# Mutating a minibinder against a cyanobacterial SPOR domain-containing protein

The target is a SPOR domain-containing protein from Cyanobacteriota, possibly a single domain of it: MVTRSSSQISLASSSSQSPTSPMEPTPIFSQKLVDRCHILLPDTPKPTSAIYYEGQYYAYVKFFPTVETARQKAALLTQRGNSVLLTRVPKGLVLWVYEPDAQPVSGSVSK

The starting binder: MTEKEVREIFEAFAPENADEFVKEYKEAKKKGIKAAEKLFDKQKEYFGGQADDIFEFMKKEVKKES

Predicted starting complex, target first:
């Protein structure tokens, strides 16, 4: 007697095809929990404002005076494959994007 | 916006320049809204356009207070 493949029930769909993960809200941190620095990006001759968080650099993107618009932009960037963070400041939020190719500017960070 | 709030927003972007900016902001506010707007435009140019949105937000907040 050949049992029906159990994989057609749910296990075949349990691998990496869960569509709900990208819908999770972008974390919002206190600005005091991140380290401020400057980085160089490949196409930018001038240092760019960034944060250093858990071993990674995130470049400044934008300031948002409302949480709703900040979360909307963060969700769009996440859907496009970016890793982003929000930080809380007075009267708004700041959005930062992970830059894997960032080169830290030693003079600006160490000082 | 209070001077403390202005400092904290500016520190999130450029902490190394915050003391000088707050000093200039205090002086510009004493002179009036036009001086504050000139300060914000100077800062936008200094940062090469990276933080235009922050300084435009500050302009709007100063106008609300006056």
């Amino acid at each position: 007697m050949v049992t029906r493949s159990s994989s057609q029930i749910s296990l075949a769909s349990s691998s990496s095809q869960s569509p709900t993960s990208p819908m999770e809200p972008t974390p919002i941190f206190s600005q005091k929990l991140v380290d401020r620095c400057h980085i160089l990006l490949p196409d930018t001759p001038k240092p760019t404002s960034a944060i250093y968080y858990e071993g990674q650099y995130y470049a400044y993107v934008k300031f948002f005076p409302t949480v709703e618009t900040a979360r909307q932009k963060a969700a769009l960037l996440t859907q496009r494959g970016n890793s982003v963070l929000l930080t809380r400041v007075p009267k708004g939020l700041v959005l930062w994007v992970y830059e894997p190719d960032a080169q830290p500017v030693s003079g600006s960070v160490s000082k | 916006m209070t001077e403390k709030e202005v400092r904290e927003i500016f520190e999130a972007f450029a902490p190394e320049n915050a003391d000088e900016f707050v000093k200039e902001y205090k002086e510009a506010k004493k002179k009036g809204i036009k001086a504050a707007e000139k300060l914000f435009d100077k800062q936008k140019e200094y940062f090469g356009g990276q933080a235009d949105d922050i300084f435009e937000f500050m302009k709007k907040e100063v106008k609300k207070e006056s």

All structures and effects on binding here are computed, not measured.

## 1. Positions 13 and 51

When the binder's phenylalanine 13 changes to isoleucine and alanine 51 to histidine, predicted affinity improves. Ile13, in helix 1, keeps a backbone hydrogen bond to the target's Arg36 but gives up contact with Ser49 and Tyr60. His51, in a loop, takes over those two target residues, hydrogen bonding to the serine and lying against the tyrosine. Its polar ring suits both jobs, although the mutations are not tested separately. This variant becomes the template, the design on which further mutations are made.

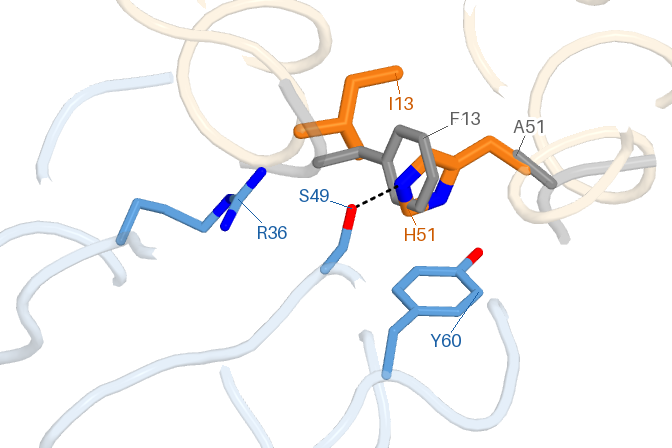
Phenylalanine 13 to isoleucine and alanine 51 to histidine, with old side chains gray, new ones orange, and target Arg36, Ser49 and Tyr60 blue. Only one of the repeated predictions is pictured each time, with dashes for its possible hydrogen bonds; the text counts only contacts that most of the models share.

## 2. Positions 15 and 57

With proline 15 to tyrosine and phenylalanine 57 to isoleucine, the variant is predicted to bind more weakly than the template. Loop residue 15 shifts its packing from the target's Arg36 and Ser110 to His38. In helix 4, Phe57 spans the target's Phe63, Pro65 and Lys91, whereas the smaller isoleucine reaches only Phe63, a plausible cost.

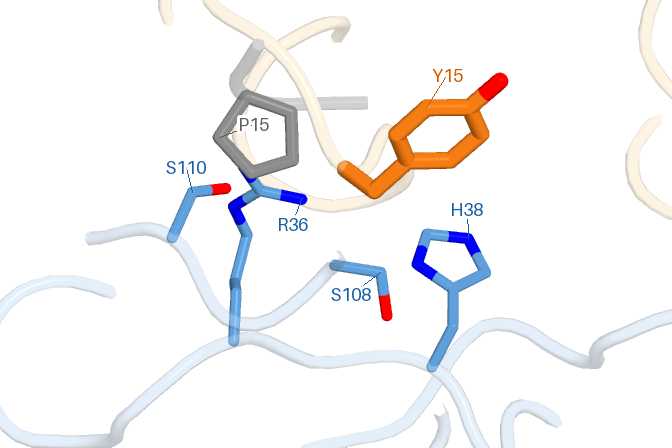
Proline 15 to tyrosine, with the old binder overlaid on the new pose, near target Arg36, His38, Ser108 and Ser110.

## 3. Positions 13, 50 and 57

Changing isoleucine 13 to glutamate, glutamine 50 to proline and phenylalanine 57 to glutamine seems, in the model, to weaken binding greatly. No reliable pose emerges, so only the old contacts offer clues. Proline cannot reproduce the hydrogen bonding of loop residue Gln50 with the target's Ser49, and two hydrophobic interface residues become polar.

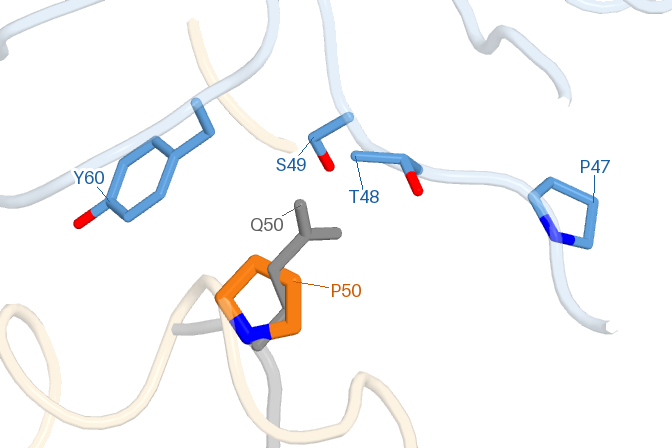
Glutamine 50 to proline, overlaid on the template's pose, with target Pro47, Thr48, Ser49 and Tyr60.

## 4. Positions 8, 46 and 53

Glutamate 8 to glutamine, tyrosine 46 to leucine and aspartate 53 to serine are together predicted to reduce affinity sharply. The binder cannot be placed with confidence. In the template, Glu8 rests on the target's Pro90, and Tyr46 makes no lasting contact. Asp53, in helix 4, hydrogen bonds to the target's Tyr60 and Phe63 backbone, and serine may be too short to bridge them.

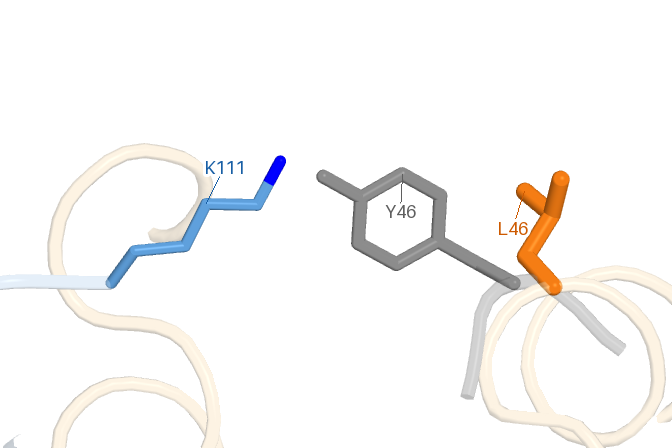
Tyrosine 46 to leucine, overlaid on the template's pose, with target Lys111.

## 5. Positions 8 and 57

For glutamate 8 to arginine with phenylalanine 57 to aspartate, the prediction is a steep drop in affinity. The bound arrangement is uncertain. Arginine reverses a charge beside the target's Pro90, while aspartate offers a small charged group to the target's nonpolar Phe63 and Pro65, probably a poor replacement for a ring.

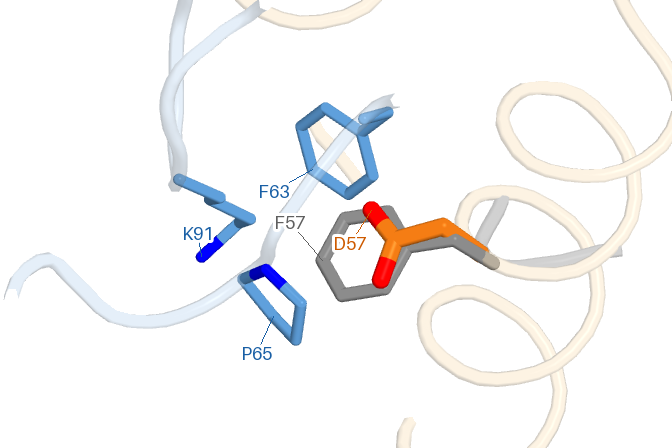
Phenylalanine 57 to aspartate, overlaid on the template's pose, with target Phe63, Pro65 and Lys91.

## 6. Positions 37 and 46

For the variant with glutamate 37 to methionine and tyrosine 46 to arginine, computed affinity improves. Both positions lie in helix 3, and neither consistently touches the target before or after. Elsewhere, binder Ile9 gains packing against target Val89, and binder Gln50 trades contacts with the target's Tyr60 and Ser49 backbone for a hydrogen bond to Thr48. These shifts do not clearly explain the gain. Both mutations enter the template.

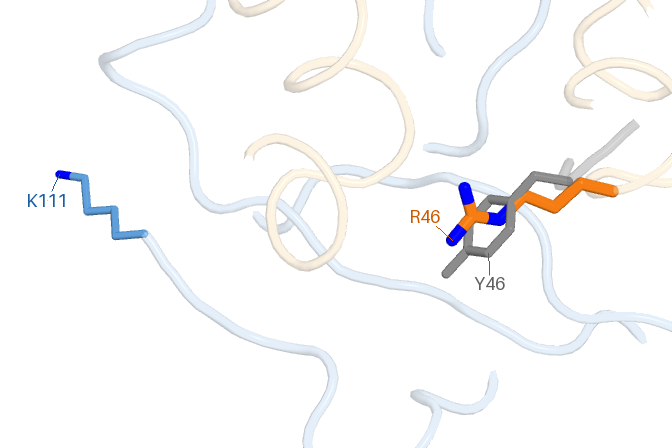
Tyrosine 46 to arginine, with target Lys111.

## 7. Positions 12 and 13

With alanine 12 to lysine and isoleucine 13 to asparagine, the variant is expected to bind far more weakly than the template. It finds no dependable pose. In the template, Ala12 sits against the target's Gln31, and the Ile13 backbone bonds to the target's Ser49. A long lysine may crowd this close approach, or asparagine may remove hydrophobic support for helix 1.

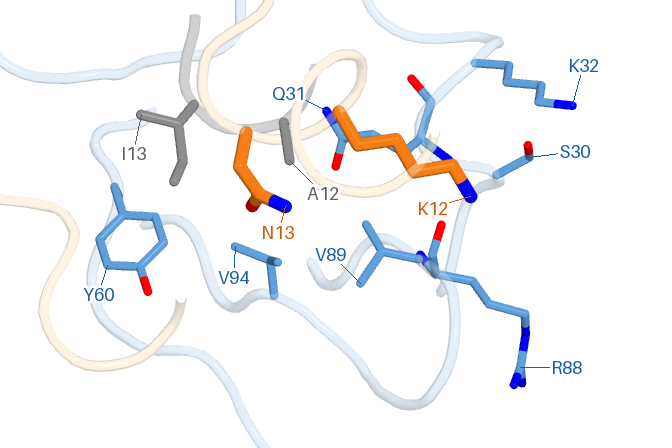
Alanine 12 to lysine and isoleucine 13 to asparagine, overlaid on the template's pose, with target residues including Gln31, Tyr60 and Val89.

## 8. Positions 11, 48 and 50

The variant with glutamate 11 to aspartate, glycine 48 to tyrosine and glutamine 50 to serine appears, by computation, to bind much less strongly. Residue 11 only grazes the target's Arg36 either way, and Tyr48 adds packing against the target's Lys46. Ser50, however, loses glutamine's hydrogen bond and packing with target Thr48, suggesting that reach matters here. Replacing glycine may also strain the loop.

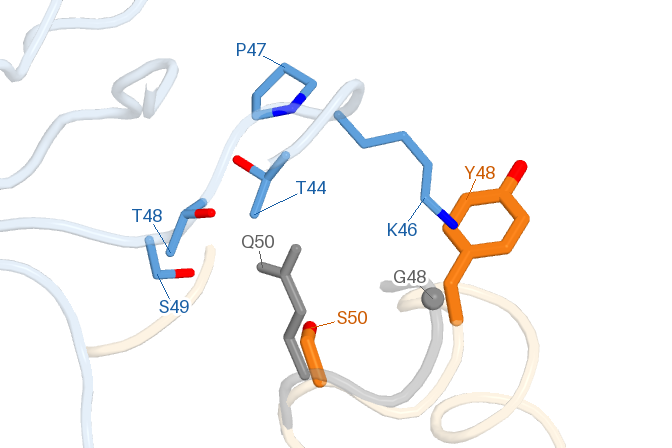
Glutamine 50 to serine and glycine 48 to tyrosine, with target Thr44, Lys46, Pro47, Thr48 and Ser49.

## 9. Positions 30, 45 and 47

Lysine 30 to arginine, glutamate 45 to lysine and phenylalanine 47 to tyrosine are together predicted to enhance affinity. These positions, in helices 2 and 3, have no stable target contact in either form. Binder Ile54 regains packing against target Tyr60, so the benefit may be indirect, but its source is unclear. All three mutations are carried forward.

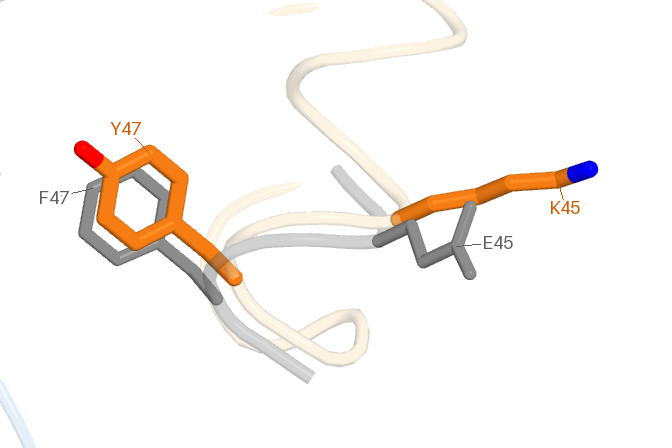
Glutamate 45 to lysine and phenylalanine 47 to tyrosine, with no target residue close enough to draw.

## 10. Positions 9 and 50

Isoleucine 9 to phenylalanine with glutamine 50 to valine sends predicted affinity far down. Phe9, in helix 1, keeps the target's Val89 and Pro90 and adds Phe63, but Val50 cannot form glutamine's hydrogen bond to target Thr48. Binder Met1, Ala12 and Glu16 also lose contacts, perhaps because the larger ring displaces helix 1.

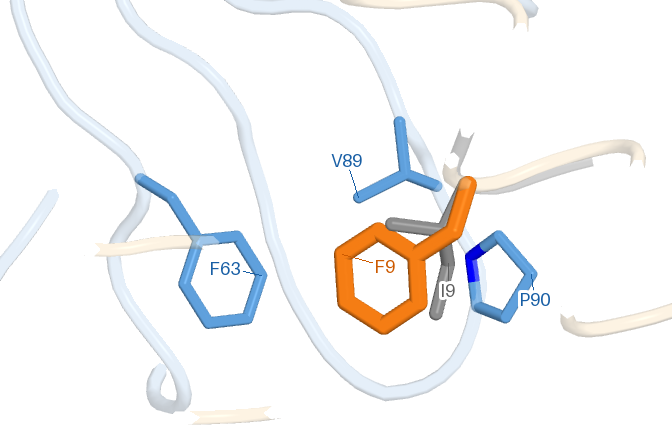
Isoleucine 9 to phenylalanine, with target Phe63, Val89 and Pro90.

## 11. Positions 13, 54 and 57

For isoleucine 13 to leucine, isoleucine 54 to valine and phenylalanine 57 to valine, modelled affinity declines greatly. Leu13 picks up the target's Tyr60 as Val54 loses it, and Val57 lets go of the target's Pro65 and Lys91. Both valines still touch target Phe63, so helix 4 apparently needs size as well as hydrophobicity.

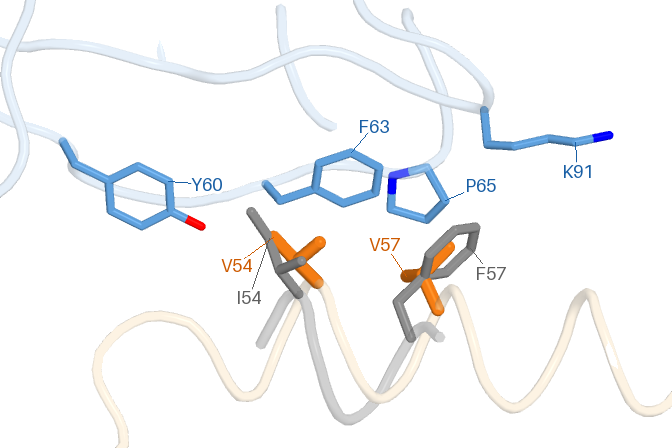
Phenylalanine 57 to valine and isoleucine 54 to valine, with target Tyr60, Phe63, Pro65 and Lys91.

## 12. Positions 5 and 53

With glutamate 5 to histidine and aspartate 53 to methionine, predicted binding is far weaker than the template's. The model settles on no trustworthy pose. Methionine lacks the carboxylate with which Asp53 bonds to the target's Tyr60 and Phe63 backbone. That is a likely cause, although replacing Glu5, which lies against target Pro90, may contribute.

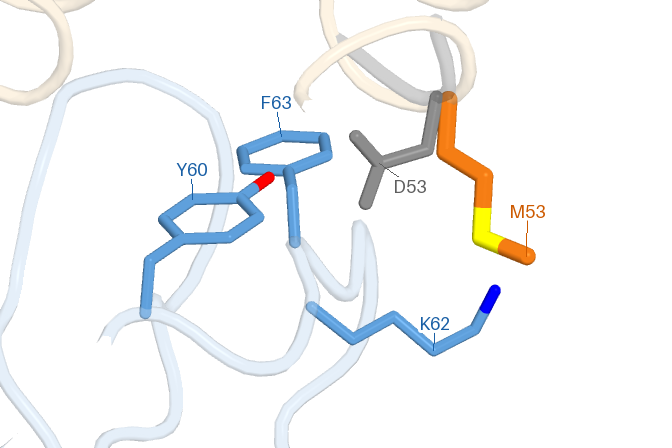
Aspartate 53 to methionine, overlaid on the template's pose, with target Tyr60, Lys62 and Phe63.

## 13. Positions 5 and 16

The variant with glutamate 5 to leucine and glutamate 16 to glutamine seems, in the model, to bind much less strongly. Leu5 still meets the target's Pro90, but loop residue Gln16 loses the hydrogen bond to target His38, for which a carboxylate may be the better partner. Binder Met1, Ile9 and Ile54 lose some packing too.

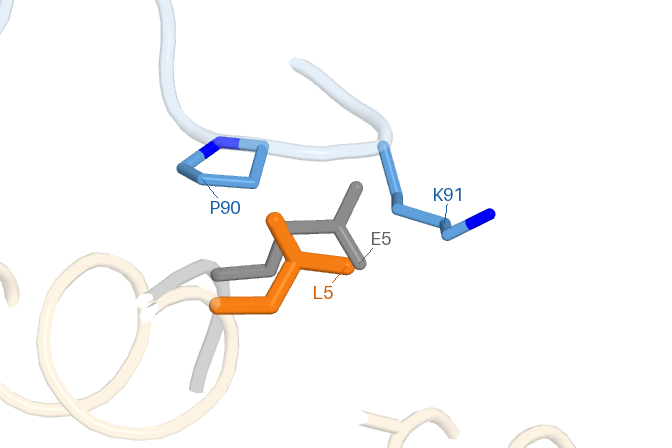
Glutamate 5 to leucine, with target Pro90 and Lys91.

## 14. Positions 53 and 57

Aspartate 53 to glutamine with phenylalanine 57 to glutamate is predicted to reduce affinity severely. No convincing complex forms in the model. Both original residues engage the target's Phe63, one through its backbone and one by packing. A longer, neutral side chain at 53 and a charge at 57 probably disrupt both interactions.

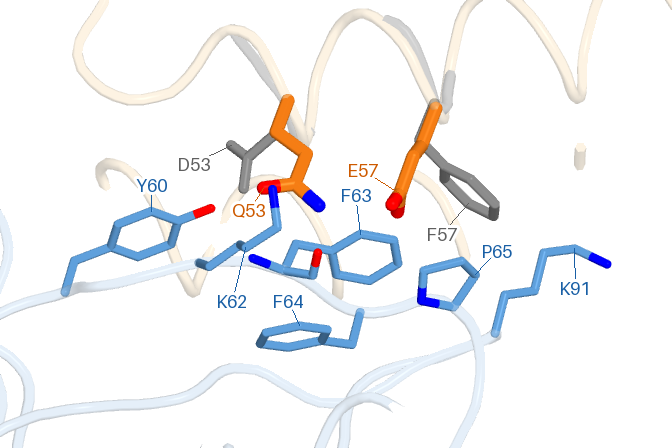
Phenylalanine 57 to glutamate and aspartate 53 to glutamine, overlaid on the template's pose, with target residues including Tyr60, Phe63, Pro65 and Lys91.

## 15. Positions 14 and 51

For alanine 14 to serine with histidine 51 to phenylalanine, computed affinity goes down. Loop residue 14 only brushes the target in either form. Phe51 lies against the target's Ser49 and Tyr60 but, lacking ring nitrogens, loses the hydrogen bond to Ser49. This suggests that histidine supplies more than an aromatic surface.

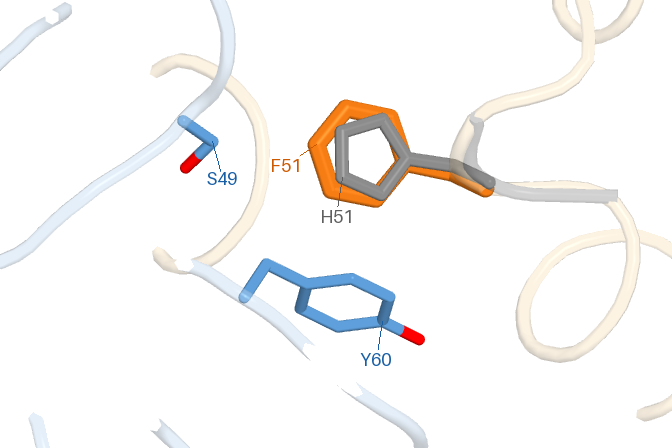
Histidine 51 to phenylalanine, with target Ser49 and Tyr60.

## 16. Positions 1, 5 and 57

For methionine 1 to glutamine, glutamate 5 to phenylalanine and phenylalanine 57 to tryptophan, predicted affinity declines steeply. Gln1 releases the target's Lys91, Phe5 reaches it instead, and Trp57 keeps phenylalanine's partners. Elsewhere, binder Glu8 loses a salt bridge to target Lys32, and binder Ile54 leaves target Tyr60. The bulkier rings may shift the fit, but the contacts do not readily explain so large a loss.

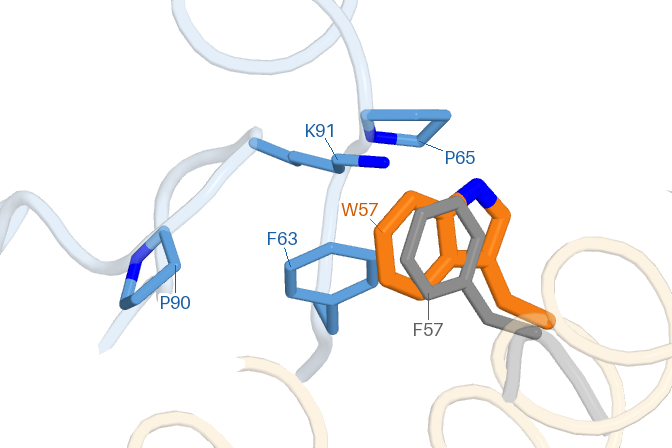
Phenylalanine 57 to tryptophan, with target Phe63, Pro65, Pro90 and Lys91.

## 17. Positions 48 and 57

With glycine 48 to tyrosine and phenylalanine 57 to threonine, the variant is expected to bind far more weakly. Tyr48 again meets the target's Lys46, while Thr57 retains target Phe63 but loses Pro65 and Lys91. The missing ring is a likely cost, though both trials containing Tyr48 fare badly, so it may share the blame.

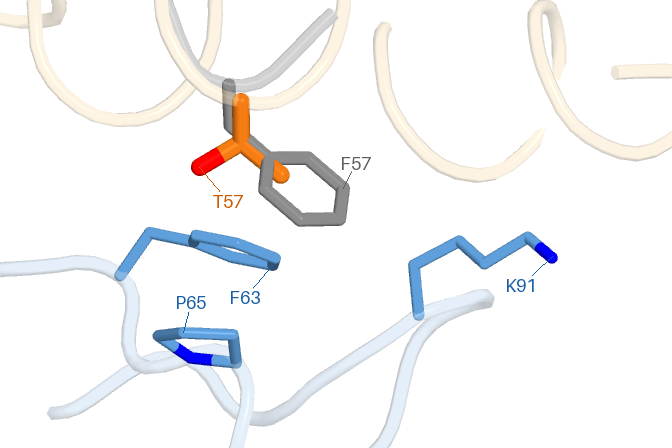
Phenylalanine 57 to threonine, with target Phe63, Pro65 and Lys91.

## 18. Positions 16 and 50

Glutamate 16 to glutamine with glutamine 50 to valine appears to lower modelled binding strength. The hydrogen bonds to the target's His38 and Thr48 disappear, as does the one from binder His51 to target Ser49. Each mutation has already appeared in another unfavorable variant, which supports a role for these polar contacts without isolating either.

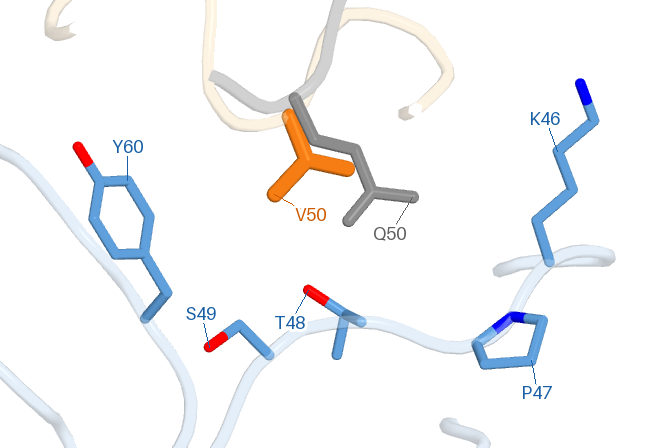
Glutamine 50 to valine, with target Lys46, Pro47, Thr48, Ser49 and Tyr60.

## 19. Positions 8 and 49

Glutamate 8 to glycine with glycine 49 to glutamate is predicted to enhance affinity. Gly8, in helix 1, gives up the salt bridge to target Lys32 and most contact with target Pro90, while loop residue Glu49 makes no persistent contact. Binder Ala12 takes over from Ile13 in backbone bonding to target Ser49, Ile13 meets target Tyr60, and the Lys45 backbone bonds to target Lys46. Removing a side chain may let the binder settle differently. Both mutations are kept.

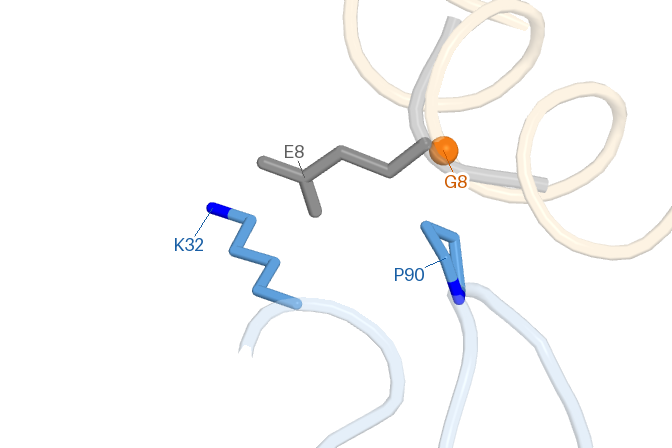
Glutamate 8 to glycine, with target Lys32 and Pro90.

## The resulting design

The best design comes from trial 19, also carries the mutations of trials 1, 6 and 9, and is predicted to bind far better than the starting binder: MTEKEVRGIFEAIAPENADEFVKEYKEAKRKGIKAAMKLFDKQKKRYGEQHDDIFEFMKKEVKKES

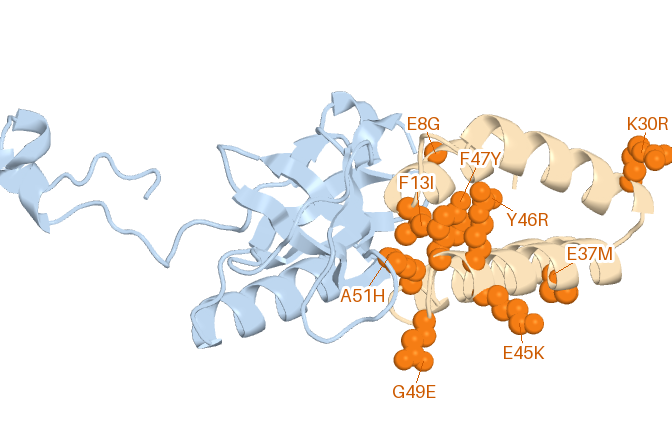
The final complex, with the target pale blue, the binder pale orange, and side chains that differ from the start as orange spheres.

## What this target wants from a binder

Every trial combines mutations, so preferences at single positions are inferences.

In helix 4, the predictions favor aspartate at 53, hydrogen bonding to the target's Tyr60 and Phe63 backbone. Beside it they favor isoleucine at 54 and phenylalanine at 57, which together cover the target's Tyr60, Phe63, Pro65 and Lys91.

In the loops, they favor polar side chains with enough reach: Gln50 for the target's Thr48 and neighboring backbone, His51 for the target's Ser49 and Tyr60, and Glu16 for the target's His38.

In helix 1, they favor Glu5 and Ile9 against the target's Pro90, followed by a small Ala12 and a hydrophobic Ile13, where the backbone bonds to the target's Arg36 and Ser49. The salt bridge from position 8 appears dispensable.

The predictions argue against replacing Asp53, making residue 57 smaller, polar or bulkier, shortening residue 50, neutralizing residue 16, or putting polar side chains at 12 and 13. Extra packing from large rings at 5, 9 or 48 does not rescue variants that give up established contacts.